The binder, an antibody Fv, covers a largely helical surface and neighbouring loops on a DUF2249 domain-containing protein from Bacillales.

Target: MTNYAATVIVTEYPPHLKHKAIFETFKKLQPSEAMLIVNDHDPIPLRYQLDSMYENKFDWEYIEQGPDVFQIKIEKI

Starting design: VH: QVQLVQSGAEVKKPGASVKVSCKAFGYTFTDDIIHWVRQAPGQGLEWVGWIIPINGNTNYAQKFQGRVTMTRDTSISTAYMELSRLRSDDTAVYYCARLGILDLNEDIWGQGTMVTVSS VL: DIQMTQSPSSVSASVGDRVTIACRASESVGTNLNWYQQRPGKAPQLLIYAASKLGSGVPSRFSGSGSGTDFTLTINSLQPEDFATYYCQQIRRPPFTFGGGTKLEIK

Modelled complex:
Amino acid sequence: MTNYAATVIVTEYPPHLKHKAIFETFKKLQPSEAMLIVNDHDPIPLRYQLDSMYENKFDWEYIEQGPDVFQIKIEKI
Amino acid sequence: QVQLVQSGAEVKKPGASVKVSCKAFGYTFTDDIIHWVRQAPGQGLEWVGWIIPINGNTNYAQKFQGRVTMTRDTSISTAYMELSRLRSDDTAVYYCARLGILDLNEDIWGQGTMVTVSS
Amino acid sequence: DIQMTQSPSSVSASVGDRVTIACRASESVGTNLNWYQQRPGKAPQLLIYAASKLGSGVPSRFSGSGSGTDFTLTINSLQPEDFATYYCQQIRRPPFTFGGGTKLEIK
Repeated sequence: MTNYAATVIVTEYPPHLKHKAIFETFKKLQPSEAMLIVNDHDPIPLRYQLDSMYENKFDWEYIEQGPDVFQIKIEKI
Repeated sequence: QVQLVQSGAEVKKPGASVKVSCKAFGYTFTDDIIHWVRQAPGQGLEWVGWIIPINGNTNYAQKFQGRVTMTRDTSISTAYMELSRLRSDDTAVYYCARLGILDLNEDIWGQGTMVTVSS
Repeated sequence: DIQMTQSPSSVSASVGDRVTIACRASESVGTNLNWYQQRPGKAPQLLIYAASKLGSGVPSRFSGSGSGTDFTLTINSLQPEDFATYYCQQIRRPPFTFGGGTKLEIK
């Protein structure tokens, strides 16, 4: 059973707050903690930005892969 | 209001370089990836590359690798694309565009910069 | 690189018509497929993201469908402002290649 330290339902945020909601949540995670992202599409641009900023400091795991709902576990290493 | 404003048209000789600027207004510049896309006259859209403004990391289409350099200056919310060793087939309108990290349902494009390469 | 092929390259239609445009990827892109509208002399604008979802402010007469390699843009009840060029783009992985475009002209 996976316990998430936080869940961000991205579709509940206006566009200009989505980045802040996700990255502030990620920064607050302790090592070994994970957050869940719930989105209405595959957030490929987020993956590229996280890879660039936090290479080797997180794991990305698809919990649900659409077509209507994507759930991604992001674990801080 | 959110917008991207690009530098003006350029006329260059073959072998020269051009540097196009793209200034962001109305949002936090470091939040989103900046893409560069070009369009030759009467032709389709061609992806050139991206820059991630928060750290300056880039990804270029292989066709441009070695000739294109993308940079930014976060203090003035501006991205740059420089293309070197220009050829006549680099004549195009060059666009910068912002796509949201998670919400691709909203895009912002610059007005385009015409670059003409002729002898 | 993922090649994107659009068809037709142009289509003539009248106001009120239904128009369908196809886009094919050389390998699966899942639903990582956008559609753009470009009016003459203007920058492109997003119409459809994630293959089927409407971009911000886009009228409901536009719809997208497909996944994997085969995608369709449909315009129901064509309006005068819809006469433009339409591009698909895959965003599965760089380079984020575009289709060759489909020019929609007034009949």

Antibody residues carry H: (heavy) or L: (light) and are numbered sequentially along each chain; target residues have no prefix. However plausible, all structures and binding effects here are predictions, not measurements. Each mutant is built on the best design so far, the incumbent.

## Mutant 1

With leucine in place of H:Ile101 and serine in place of H:Asp103, the mutant comes out about level in the prediction, so the starting design stays. Leucine meets the same His19, Pro45, Leu46 and Gln49. Serine still touches Lys18 but cannot form the salt bridge, which may therefore be dispensable.

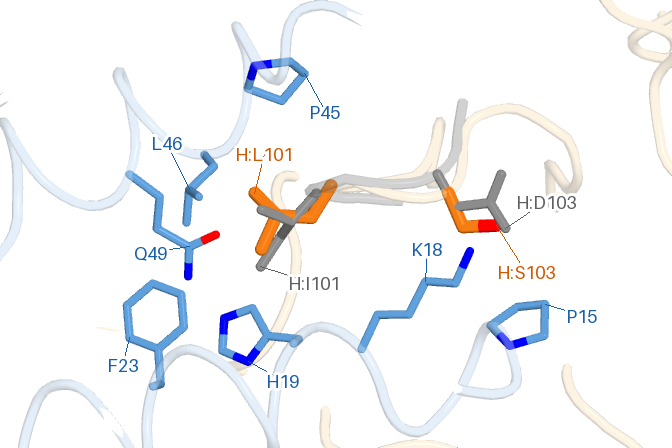
Leucine in place of H:Ile101 and serine in place of H:Asp103 near Lys18 and Leu46, with old side chains gray, new ones orange and target residues blue. These views use one predicted model apiece and draw its polar contacts as dashes; some don't hold up in repeat predictions, and the text doesn't count them.

## Mutant 2

Valine in place of H:Ile101 and lysine in place of L:Arg93 come out ahead in the prediction and are carried forward. The shorter valine leaves His19 and Gln49, keeps Pro45 and Leu46, and adds a backbone-to-backbone hydrogen bond with Leu46. L:Lys93, like arginine, only grazes Tyr48. Neither edit can be credited alone.

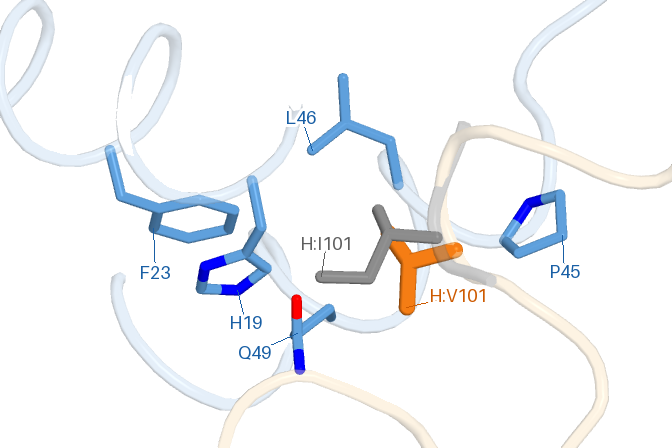
Valine in place of H:Ile101, with His19, Pro45, Leu46 and Gln49.

## Mutant 3

Alanine in place of H:Leu104, with arginine in place of L:Lys93, comes out behind the incumbent in the prediction. Alanine loses leucine's contact with His41, while arginine remains marginal at Tyr48. H:Asp31 also loses its hydrogen bond to His19, and new contacts elsewhere apparently do not compensate.

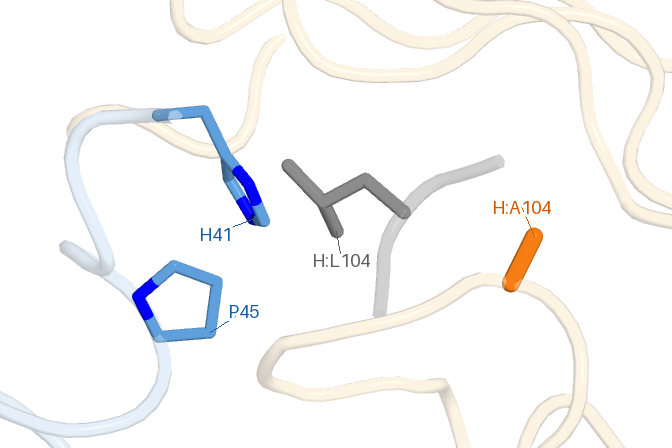
Alanine in place of H:Leu104, with His41 and Pro45.

## Mutant 4

This mutant has asparagine in place of H:Leu102 and tyrosine in place of L:Arg92, and the prediction puts it behind. Leucine lies against Lys18, His19, Ile22 and Leu46, whereas polar asparagine retains only Lys18. Tyrosine preserves the backbone hydrogen bond to Tyr48, making lost hydrophobic packing the likelier cause.

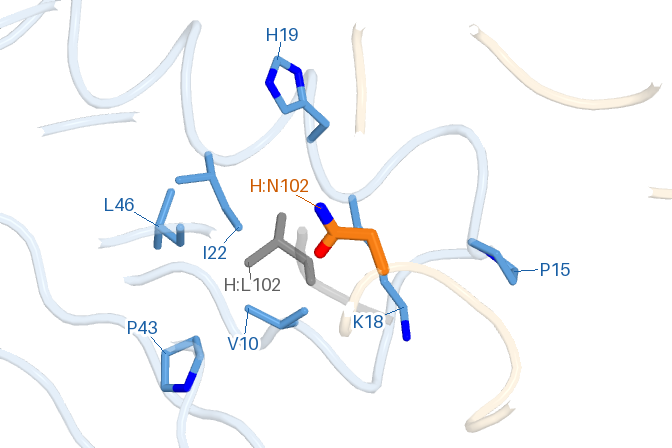
Asparagine in place of H:Leu102, with Lys18, Ile22 and Leu46.

## Mutant 5

Glutamine in place of H:Asn55 and serine in place of H:Leu102 come out far behind in the prediction. No reliable binding arrangement emerges, so the new contacts are unknown. Serine is plausibly too small and polar for Ile22 and Leu46, and the longer glutamine may disturb hydrogen bonding to Ser52.

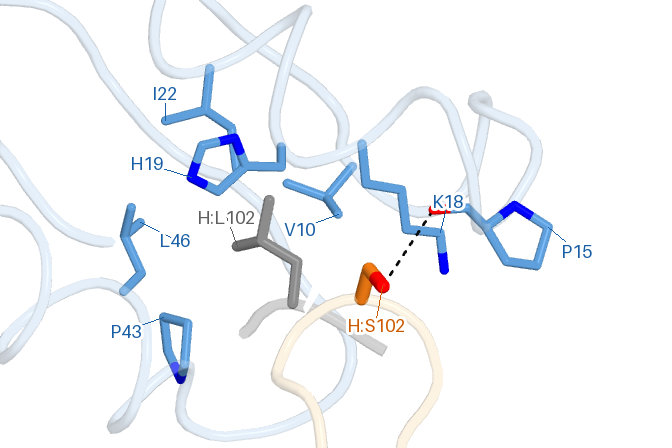
Serine in place of H:Leu102, with Val10, Ile22 and Leu46.

## Mutant 6

With isoleucine in place of H:Val101 and leucine in place of L:Phe96, the mutant comes out ahead in the prediction and becomes the incumbent. Isoleucine regains Gln49 but gives up the backbone bond to Leu46. Leucine largely withdraws from Tyr48, while H:Ile33 now meets that ring and H:Leu99 meets Pro45. Removing the bulky phenylalanine may let the heavy chain settle closer.

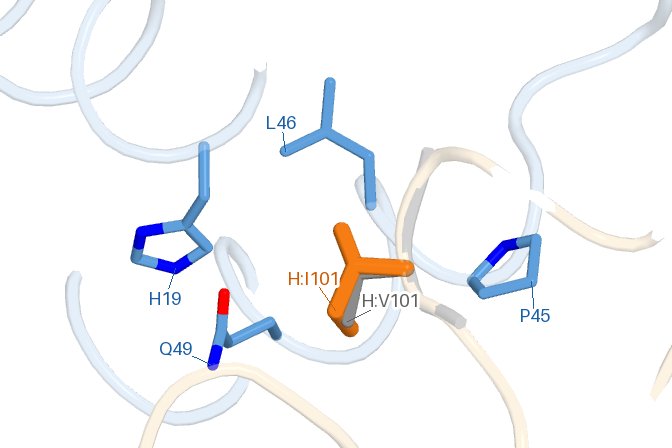
Isoleucine in place of H:Val101, with Pro45, Leu46 and Gln49.

## Mutant 7

The edits are glutamine in place of H:Thr30, serine in place of H:Asp31, glutamate in place of L:Lys53 and alanine in place of L:Lys93. Together they come out behind in the prediction. H:Ser31 lacks aspartate's backbone bond to Gln49, and both L:Glu53 and L:Tyr49 lose His41. The charge reversal may be unwelcome near acidic Asp40. The other two edited sites keep their contacts.

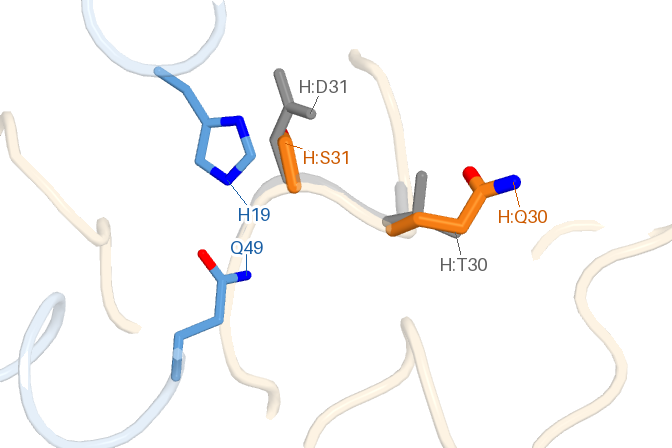
Serine in place of H:Asp31 and glutamine in place of H:Thr30, with His19 and Gln49.

## Mutant 8

Valine in place of H:Ile101 and alanine in place of H:Leu104 finish roughly even in the prediction, and the incumbent stands. Valine keeps Pro45, Leu46 and Gln49. Alanine scarcely reaches His41, but L:Ala50 now rests against it, perhaps offsetting the loss.

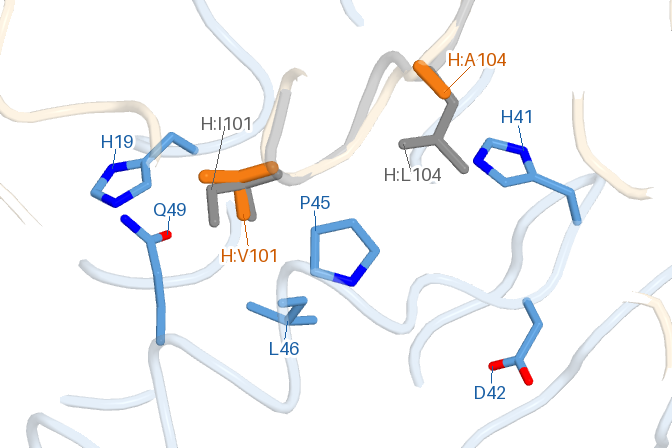
Valine in place of H:Ile101 and alanine in place of H:Leu104, with His41, Pro45 and Leu46.

## Mutant 9

Valine in place of H:Ile33, threonine in place of H:Ile54, glutamate in place of H:Asp103 and tyrosine in place of H:Leu104 leave the mutant far behind in the prediction. H:Val33 trades Tyr48 for Gln49, H:Glu103 loses Pro15 and the Lys18 salt bridge, and H:Tyr104 loses His41. Threonine still touches Met53. The cost cannot be assigned to one edit.

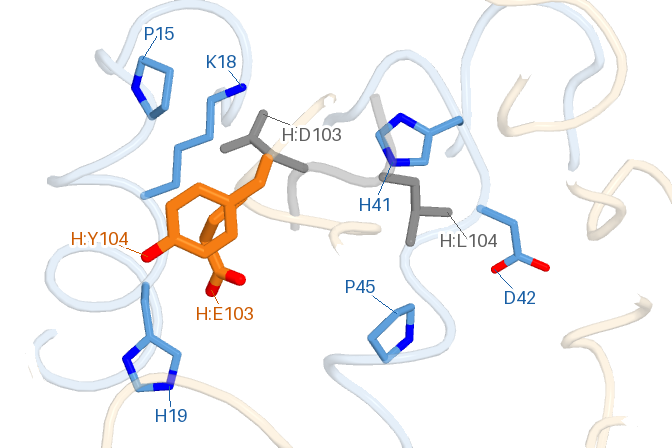
Glutamate in place of H:Asp103 and tyrosine in place of H:Leu104, with Pro15, Lys18 and His41.

## Mutant 10

Carrying phenylalanine in place of H:Trp50, tyrosine in place of H:Ile54, histidine in place of H:Asn57 and leucine in place of L:Ile91, this mutant comes out behind in the prediction. Phenylalanine and tyrosine retain Tyr48 and Met53, respectively. Histidine touches Ser52 without asparagine's hydrogen bonds, and the differently branched leucine loses Ile44. Either loss could contribute.

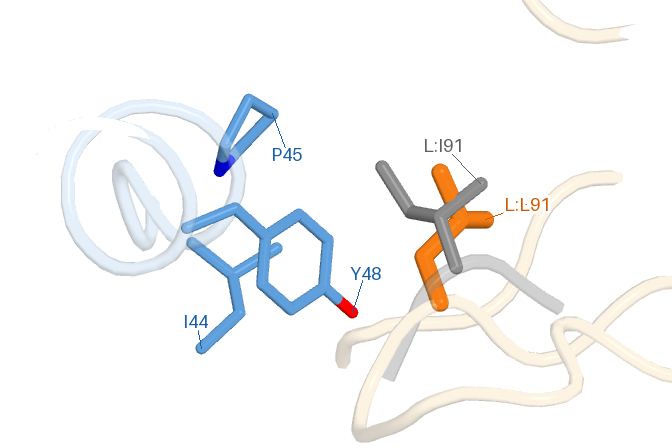
Leucine in place of L:Ile91, with Ile44, Pro45 and Tyr48.

## Mutant 11

Serine in place of H:Asp32, valine in place of H:Ile101, alanine in place of H:Leu104 and asparagine in place of H:Asp107 come out ahead in the prediction, and all are kept. Valine exchanges Gln49 for His19, alanine mostly leaves His41, and the Lys18 salt bridge disappears.

Those two edits alone are neutral in mutant 8, which points to the aspartate replacements. Their contacts do not explain the gain: H:Ser32 only brushes Gln49, and H:Asn107 has no stable target partner. Removing negative charge may help indirectly.

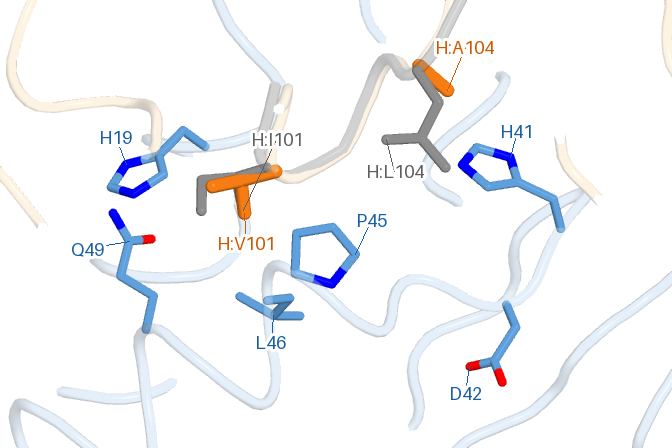
Valine in place of H:Ile101 and alanine in place of H:Leu104, with His19, His41 and Pro45.

## Mutant 12

With methionine in place of H:Leu99, isoleucine in place of H:Val101, serine in place of H:Asp103 and glycine in place of L:Lys93, the prediction puts the mutant far behind. Isoleucine adds Phe23 and Gln49, but methionine loses Pro45 and serine only skims Pro15. Glycine loses the backbone bond to Tyr48 that alanine keeps in mutant 7, possibly by making the loop too flexible.

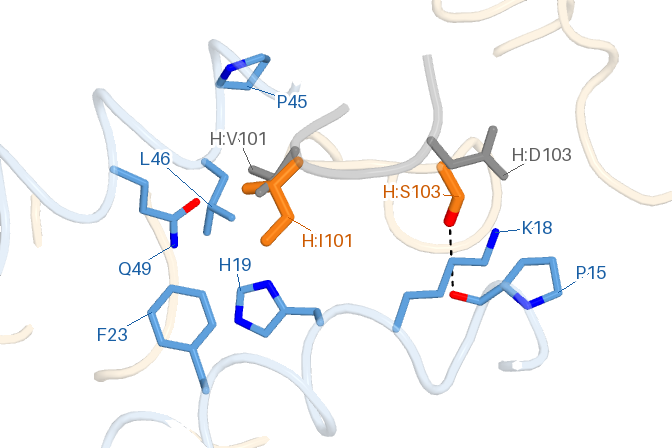
Isoleucine in place of H:Val101 and serine in place of H:Asp103, with Pro15, Phe23 and Gln49.

## Mutant 13

Arginine in place of H:Asp31, phenylalanine in place of H:Val101, valine in place of L:Lys53 and tyrosine in place of L:Leu96 come out far behind in the prediction. The complex is too uncertain for contacts to be read. The edits remove side chains that bond to His19, Asp40 and Asp68, and phenylalanine may crowd valine's site beside Pro45 and Leu46.

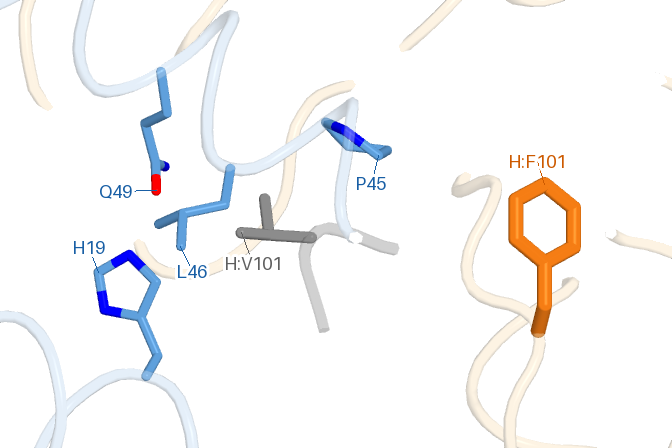
Phenylalanine in place of H:Val101, overlaid on the incumbent's pose, with His19, Pro45 and Leu46.

## Mutant 14

Pairing leucine in place of H:Asp31 with tyrosine in place of H:Ser32 puts the mutant far behind in the prediction. Leucine gains a backbone bond to Gln49 but loses the hydrogen bond to His19, which tyrosine now touches. The Lys18 salt bridge returns, yet H:Ile33 and H:Leu99 leave Pro45 and H:Leu102 leaves Leu46, suggesting disrupted central packing.

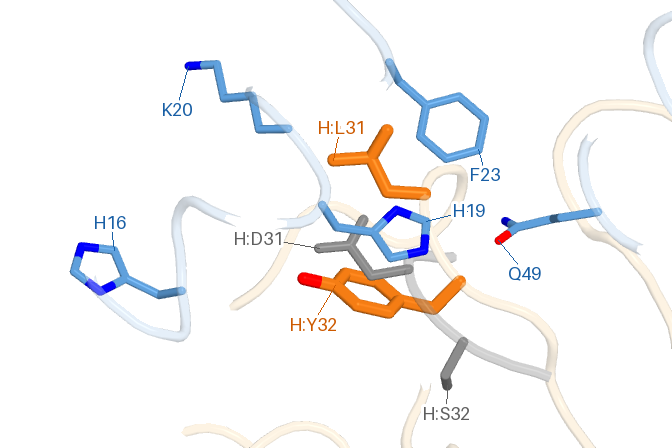
Leucine in place of H:Asp31 and tyrosine in place of H:Ser32, with His19 and Gln49.

## Mutant 15

Tryptophan in place of H:Asn55 and histidine in place of L:Asn32 come out far behind in the prediction. Histidine preserves the contacts with Asp42 and Ile44. Tryptophan bonds to the Ser52 backbone but no longer to its side chain. H:Asn57 loses its bond to that backbone and L:Pro94 leaves Tyr48, so the large ring may be displacing nearby loops.

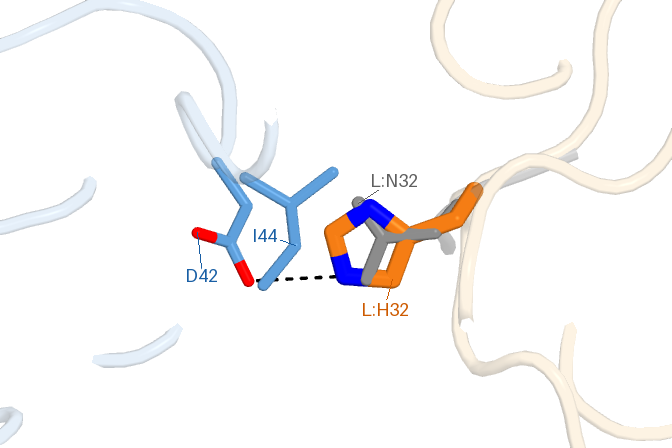
Histidine in place of L:Asn32, with Asp42 and Ile44.

## The resulting design

Mutant 11 is the best overall, far ahead of the start in the prediction and with a confidently modelled interface. It differs from the start at H:Ser32, H:Val101, H:Ala104, H:Asn107, L:Lys93 and L:Leu96.

Final design: VH: QVQLVQSGAEVKKPGASVKVSCKAFGYTFTDSIIHWVRQAPGQGLEWVGWIIPINGNTNYAQKFQGRVTMTRDTSISTAYMELSRLRSDDTAVYYCARLGVLDANENIWGQGTMVTVSS VL: DIQMTQSPSSVSASVGDRVTIACRASESVGTNLNWYQQRPGKAPQLLIYAASKLGSGVPSRFSGSGSGTDFTLTINSLQPEDFATYYCQQIRKPPLTFGGGTKLEIK

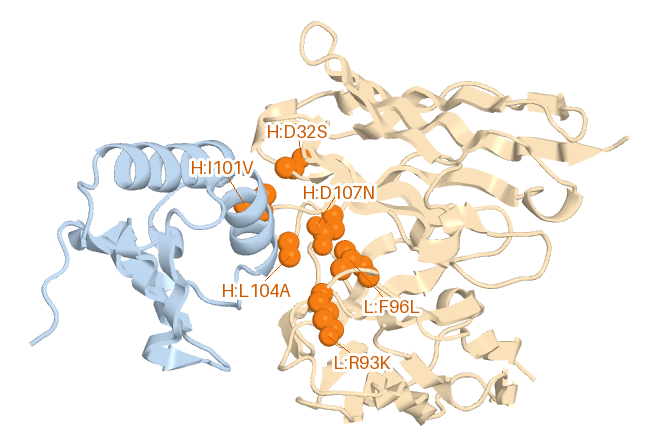
The final complex, with the target pale blue, the binder pale orange and side chains that differ from the start as orange spheres.

The predictions favor an aliphatic centre: H:Leu102 against Ile22 and Leu46, valine or isoleucine at H:101 over Pro45 and Leu46, H:Leu99 and H:Ile33 around Pro45 and Tyr48, and L:Ile91 on Ile44. Around it they favor compact polar partners, with H:Asn55 and H:Asn57 at Ser52 and H:Asp31 at His19, along with positive L:Lys53 near Asp40 and Asp68 and backbone bonds from L:91–93 to Tyr48. The Lys18 salt bridge appears optional, and neutral residues at H:32 and H:107 are preferred as a pair.

Although the edits come in groups, the predictions suggest avoiding small polar residues at H:102, bulky ones at H:32 or H:55, negative charge at L:53 and glycine at L:93.